Nanobody variants against the putative sulfur carrier protein TM_0983

Target, bacterial TM_0983: MAKYQVTKTLDVRGEVCPVPDVETKRALQNMKPGEILEVWIDYPMSKERIPETVKKLGHEVLEIEEVGPSEWKIYIKVK

Starting nanobody, numbered sequentially along the chain: QVQLVESGGGLVQPGGSLRLSCAASGFPFSNHVINWVRQPPGKGLEWVSGITNGRGLPVYADSVEGRFTIIRDNDKKMVYLQMTSLKTEDTAVYYCAKDANRRVIFRRGNFDHEGQGTQVTVSS

Modelled complex:
Amino acid sequence: MAKYQVTKTLDVRGEVCPVPDVETKRALQNMKPGEILEVWIDYPMSKERIPETVKKLGHEVLEIEEVGPSEWKIYIKVK
Amino acid sequence: QVQLVESGGGLVQPGGSLRLSCAASGFPFSNHVINWVRQPPGKGLEWVSGITNGRGLPVYADSVEGRFTIIRDNDKKMVYLQMTSLKTEDTAVYYCAKDANRRVIFRRGNFDHEGQGTQVTVSS
Repeated sequence: MAKYQVTKTLDVRGEVCPVPDVETKRALQNMKPGEILEVWIDYPMSKERIPETVKKLGHEVLEIEEVGPSEWKIYIKVK
Repeated sequence: QVQLVESGGGLVQPGGSLRLSCAASGFPFSNHVINWVRQPPGKGLEWVSGITNGRGLPVYADSVEGRFTIIRDNDKKMVYLQMTSLKTEDTAVYYCAKDANRRVIFRRGNFDHEGQGTQVTVSS
């Protein structure tokens, strides 16, 4: 059973600064309030930079879930 | 020119299995999201599954998660949909669709498809 009703999935595993941050901002464009973006990352700096960027844009970070060694999912609710 | 050719459909009983294939040509295959979408009789297109560029992150619609597996083979320029535990509700024409995106899978939306599709009929 899905924890969140995800609208978009962004896969930026294998990418380093600035790609995960830039692609997250791009993916959030054209999303509607209430929709949820799921971002898959494996670059440790992104775990802190993406939440920082997303909050500055006025969106909400719902959860950062560790899904394996050096792999995380970030759930972002668009406001 | 871009071509996506679907195959592997057929008539199966509920609980059965099928493996669909999508042969791609005319574009840099490994750089694109590939989706499976389906059109049930008398209805619009429904997103089933997608896989991101490279070796890919597979994602699935809730209705098929746990039953279907999407796999890409970049060397052969193929995407597969392994379907198990098939239900009558899975009856549809299945299409593979190229996305301009490398990393983003839209779980809803309008999908463009190029091929004729492959018919899957699940009936007792």

All structures and changes in binding described here are computational predictions, not experimental observations.

1. The first trial puts glycine in place of Asn53 in the binder's CDR2 loop, and the predicted effect is positive. Neither residue holds a steady contact, but binder Arg55 gains a salt bridge with target Asp42, and binder Arg108 a hydrogen bond to target Gln5. Glycine may let the loop settle differently. Gly53 joins the parent sequence.

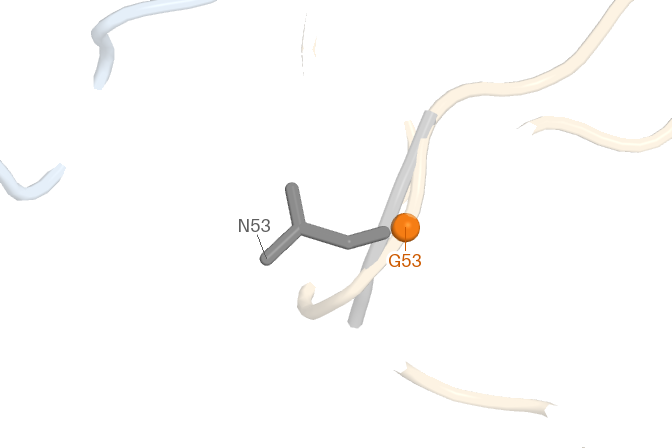
Glycine (orange) in place of binder Asn53 (gray), with no target residue (blue in other close-ups) near enough to draw. Dashes in these pictures mark polar contacts in a single prediction; only those that persist from model to model count as bonds in the text.

2. Tyrosine in place of Arg107, in the binder's CDR3, has a strongly negative predicted effect. Arginine lies against target Val6, pairs backbones with Thr7, hydrogen-bonds to Thr9 and forms a salt bridge with Glu38. The variant cannot be placed reliably on the target, plausibly because a neutral ring cannot reproduce this network.

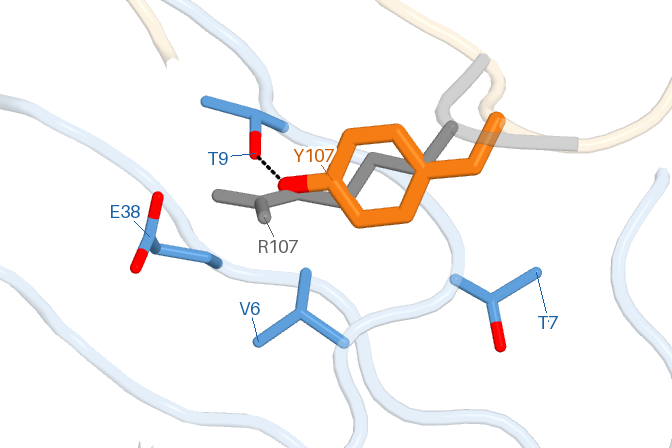
Tyrosine in place of binder Arg107, with target Val6, Thr7, Thr9 and Glu38.

3. With asparagine in place of Leu57 in CDR2, the predicted effect is strongly negative. Leucine rests against target Asp11, Arg13 and Trp40, whereas the variant has no dependable binding mode. A small polar amide probably suits the tryptophan ring less well.

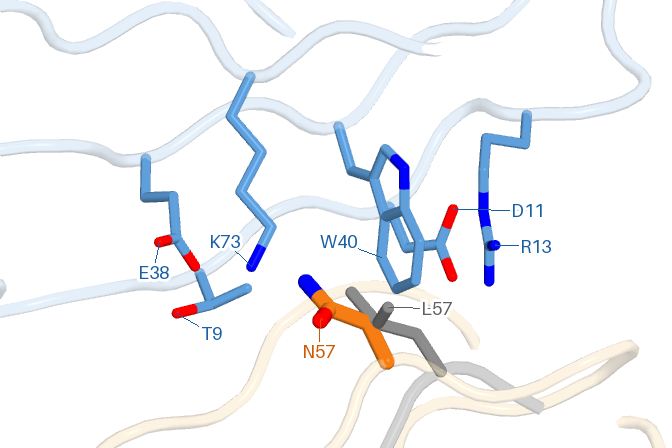
Asparagine in place of binder Leu57, with target residues including Asp11, Arg13 and Trp40.

4. Leucine in place of Ile105 in CDR3 gives a negative predicted effect. Both make the same backbone hydrogen bond with target Thr9, so the contacts do not explain the loss. Isoleucine's beta branching may better support the extended backbone needed to pair with a target strand.

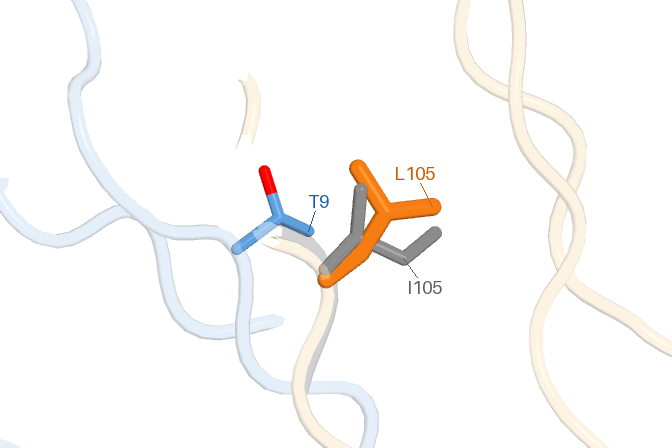
Leucine in place of binder Ile105, beside target Thr9.

5. For tyrosine in place of Arg103 in CDR3, the predicted effect is large and positive. Arginine's salt bridges with target Glu15 and Glu23 go, but the backbone bond to Asp11 and packing against Leu10 and Glu23 remain. Tyrosine adds contact with target Val12, Val19 and Glu15, and hydrogen-bonds to the last. Its ring and hydroxyl seem well matched to this hydrophobic patch with acidic neighbors. Elsewhere, binder Arg55 and Arg107 gain packing against target Arg13 and Thr7, respectively, while the bond to target Gln5 disappears. Tyr103 is carried forward.

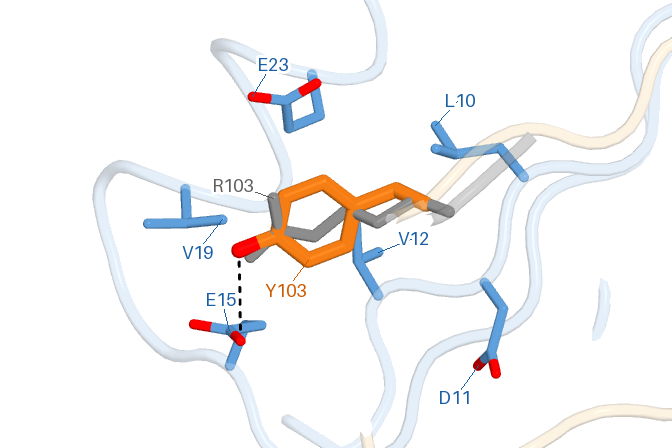
Tyrosine in place of binder Arg103, with target Leu10, Asp11, Val12, Glu15, Val19 and Glu23.

6. Proline in place of binder Arg107 produces a sharply negative predicted effect. No trustworthy complex emerges. Proline has neither a charge for target Glu38 nor a backbone amide hydrogen, and its rigid ring could disturb the pairing with target Thr7.

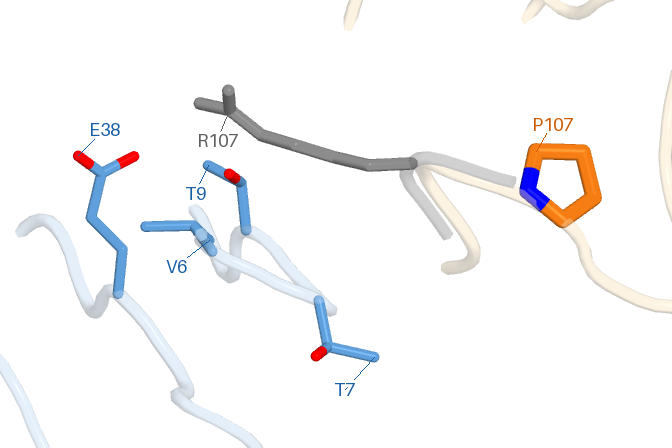
Proline in place of binder Arg107, overlaid on the earlier design's pose, with target Val6, Thr7, Thr9 and Glu38.

7. This trial puts leucine in place of both Arg102 and Tyr103 in CDR3, and the predicted effect is strongly negative. The mutations remove the arginine that bridges to target Glu15 and the ring that covers the Val12 and Val19 patch, and the binder's placement becomes uncertain. Their shares of the loss cannot be separated.

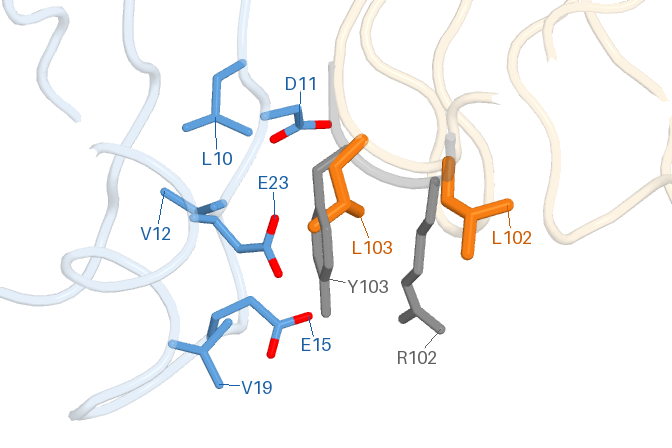
Leucines in place of binder Arg102 and Tyr103, with target residues including Val12, Glu15 and Val19.

8. The predicted effect of arginine in place of binder Gly53 is strongly negative. Glycine only grazes target Asp11, while arginine hydrogen-bonds to the Arg13 backbone and forms a salt bridge with Glu15. However, binder Arg55 loses target Arg13 and Asp42, and binder Arg102 loses its own bridge to Glu15. The added arginine appears to displace its neighbors.

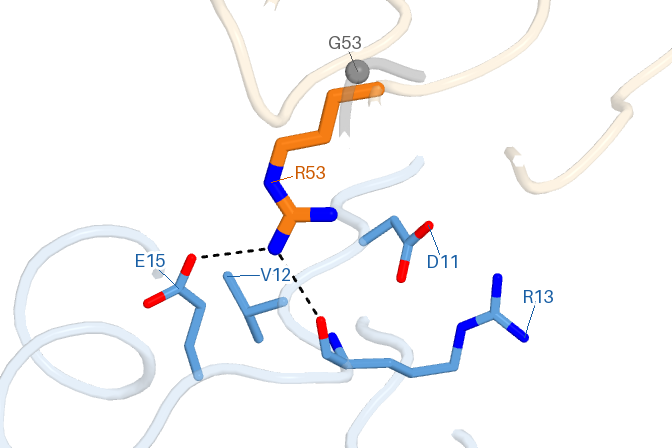
Arginine in place of binder Gly53, with target Asp11, Val12, Arg13 and Glu15.

9. Histidine in place of binder Leu57 has a large negative predicted effect. It still meets target Asp11, Arg13 and Trp40, and binder Val104 gains contact with target Leu10, so the contacts offer no clear cause. Burying a polar ring here may cost more than burying leucine.

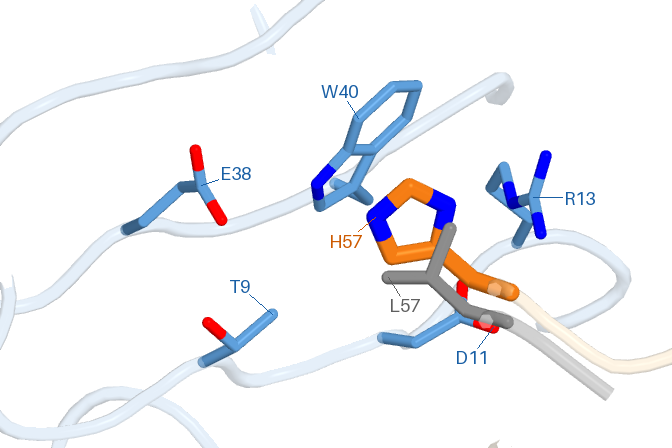
Histidine in place of binder Leu57, with target residues including Asp11, Arg13 and Trp40.

10. With tryptophan in place of binder Ile105, the predicted effect is strongly negative. Isoleucine pairs its backbone with target Thr9, but the variant finds no convincing position. The indole may be too bulky for that close approach.

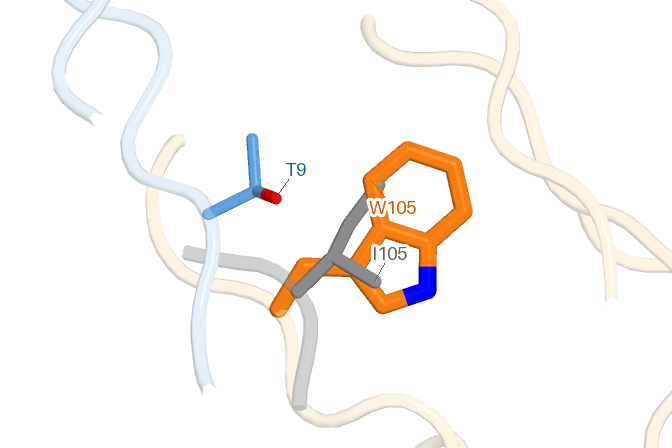
Tryptophan in place of binder Ile105, beside target Thr9.

11. Aspartate in place of Phe106 in CDR3 has a positive predicted effect. Both residues lie against target Lys8, whose charge may favor an acidic neighbor, although no salt bridge appears. Binder Val104 also gains contact with target Leu10, while binder Arg55 sits near the like-charged target Arg13. The parent sequence takes Asp106.

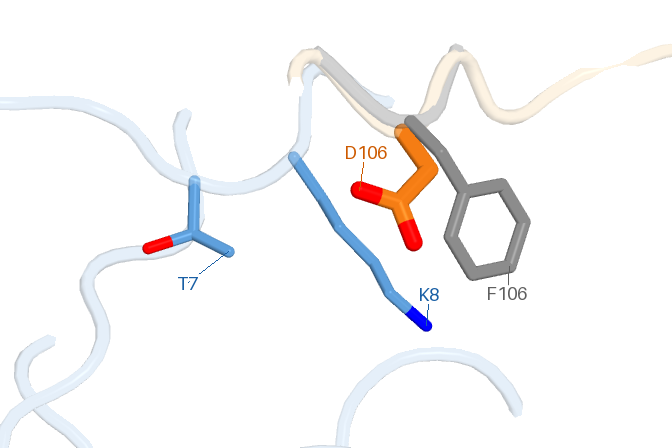
Aspartate in place of binder Phe106, with target Thr7 and Lys8.

12. For methionine in place of binder Tyr103, the predicted effect is negative. Methionine keeps the backbone bond to target Asp11 and contact with Glu23, but loses Leu10, Val12, Glu15 and Val19. A flexible chain without a hydroxyl apparently cannot cover the patch as tyrosine does.

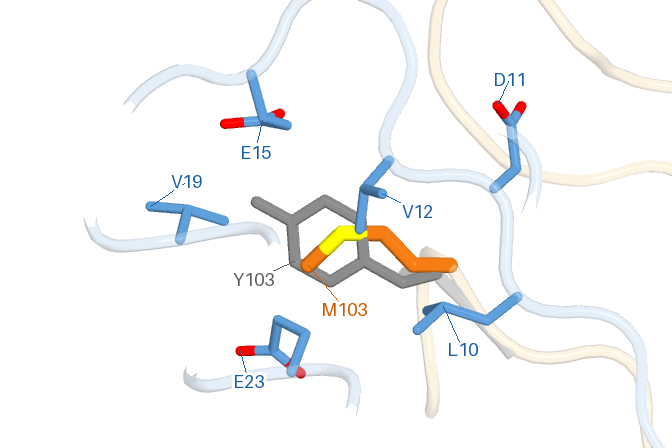
Methionine in place of binder Tyr103, with target Leu10, Asp11, Val12, Glu15, Val19 and Glu23.

13. Alanine in place of binder Arg102 gives a negative predicted effect. In the current parent sequence, arginine only brushes target Glu15, and alanine makes no lasting contact. So little contact is lost that longer-range attraction or loop shape may be responsible.

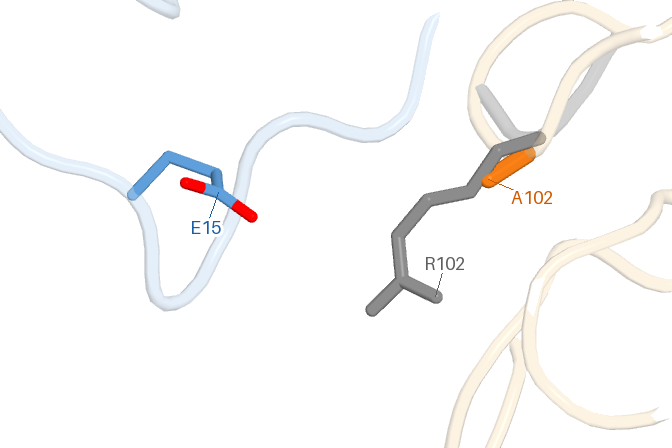
Alanine in place of binder Arg102, near target Glu15.

14. The predicted effect of valine in place of binder Leu57 is strongly negative. Valine touches target Asp11 and Trp40 but no longer Arg13. Binder Tyr103 loses target Val19, and binder Arg107 loses its bonds to target Thr9 and Glu38 while gaining one to the Val6 backbone. The shorter side chain seems to shift the wider interface.

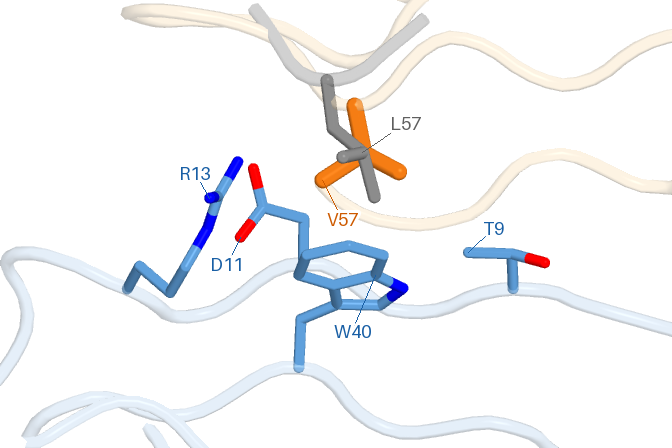
Valine in place of binder Leu57, with target Thr9, Asp11, Arg13 and Trp40.

15. This trial combines valine in place of Ile105 with serine in place of Asn110, both in CDR3, and the predicted effect is positive. Valine retains the backbone bond with target Thr9, and neither residue at 110 steadily touches the target, leaving the gain unexplained. Valine fits a preference for beta branching, but neither mutation can be credited alone. Both enter the parent sequence.

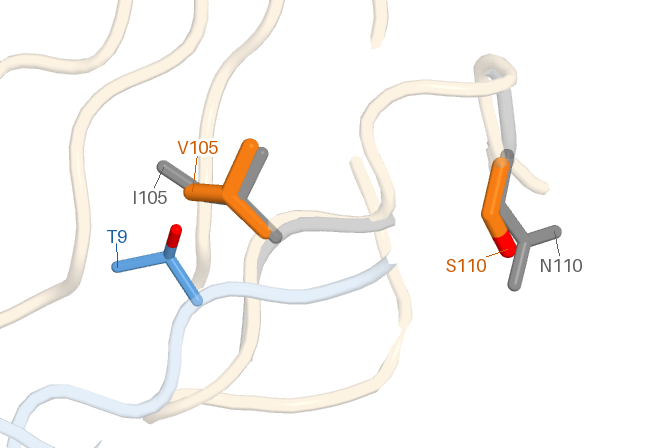
The variant with valine in place of binder Ile105 and serine in place of Asn110, with target Thr9.

16. Asparagine in place of Thr52 in CDR2 has a negative predicted effect. It stays against target Asp11 but loses threonine's hydrogen bond, suggesting that the hydroxyl is better positioned than the amide. Packing against target Arg13 also passes from binder Leu57 to Arg55.

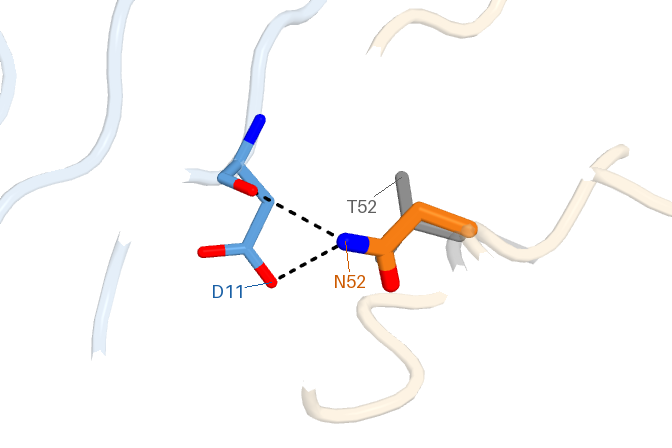
Asparagine in place of binder Thr52, beside target Asp11.

17. With lysine in place of Val59, at the edge of CDR2, and histidine in place of Arg108 in CDR3, the predicted effect is strongly negative. Lysine keeps contact with target Thr9 and adds Trp40 and a salt bridge to Glu38. Histidine only skims target Thr7 and Glu35, where arginine had packing and a salt bridge, respectively. Binder Asp106 gains a bridge to target Lys8, and binder Arg107 loses target Val6. Losing Arg108 may outweigh the gains, but either mutation could be responsible.

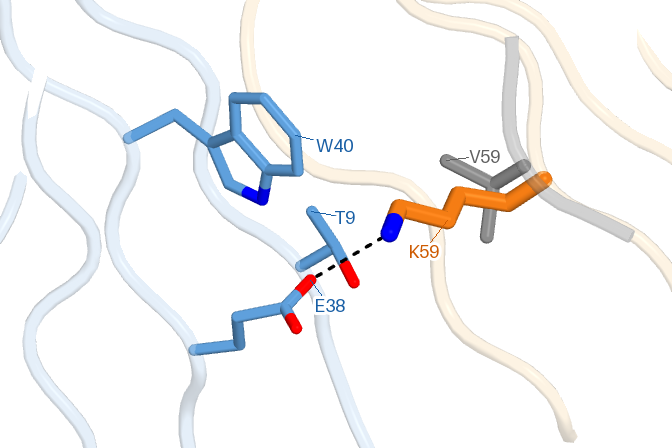
Lysine in place of binder Val59, with target Thr9, Glu38 and Trp40.

18. For tryptophan in place of Arg55 in CDR2, the predicted effect is roughly neutral. Arginine bridges to target Asp42 but lies near the positive Arg13, while tryptophan holds no stable contact. The lost attraction and relieved repulsion may cancel. Arg55 stays.

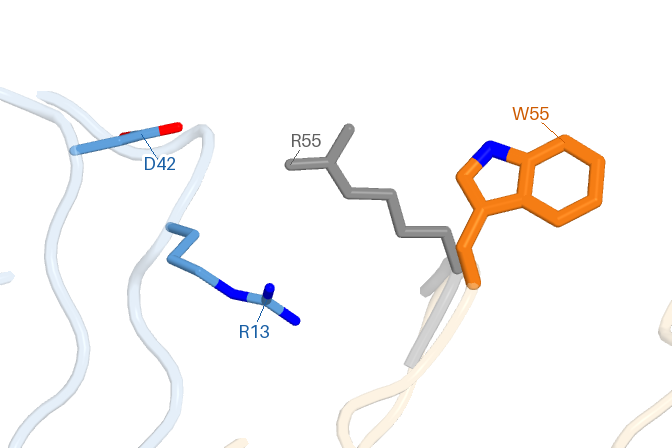
Tryptophan in place of binder Arg55, with target Arg13 and Asp42.

The best design comes from trial 15 and carries Gly53, Tyr103, Val105, Asp106 and Ser110. Its interface is confidently modelled, and the predicted effect relative to the start is strongly positive.

Final sequence: QVQLVESGGGLVQPGGSLRLSCAASGFPFSNHVINWVRQPPGKGLEWVSGITGGRGLPVYADSVEGRFTIIRDNDKKMVYLQMTSLKTEDTAVYYCAKDANRYVVDRRGSFDHEGQGTQVTVSS

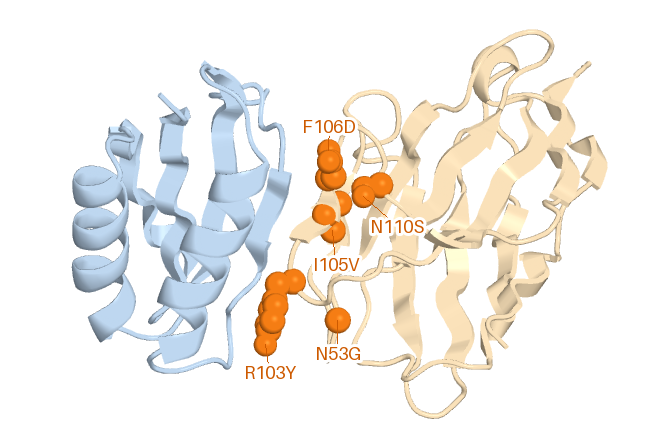
The final complex, with the target pale blue, the binder pale orange and side chains that differ from the start as orange spheres.

The predictions favor a CDR3 whose backbone at 103, 105 and 107 pairs with target Asp11, Thr9 and Thr7. Along it, they prefer tyrosine at 103 for the mixed hydrophobic and acidic patch, a beta-branched residue at 105, aspartate at 106 beside target Lys8, and arginine at 107 for target Glu38. Binder Arg102 appears worth keeping, as does Arg108, though it is never tested alone. In CDR2, they favor threonine at 52 for target Asp11, glycine at 53, and leucine's nonpolar reach at 57 across target Asp11, Arg13 and Trp40. Binder position 55 seems more tolerant.

They disfavor shorter or polar residues at binder position 57, bulk at 53 or 105, and loss of the arginine at 107. Extra salt bridges do not guarantee better predicted binding on this target, particularly when they come at the expense of packing or existing contacts.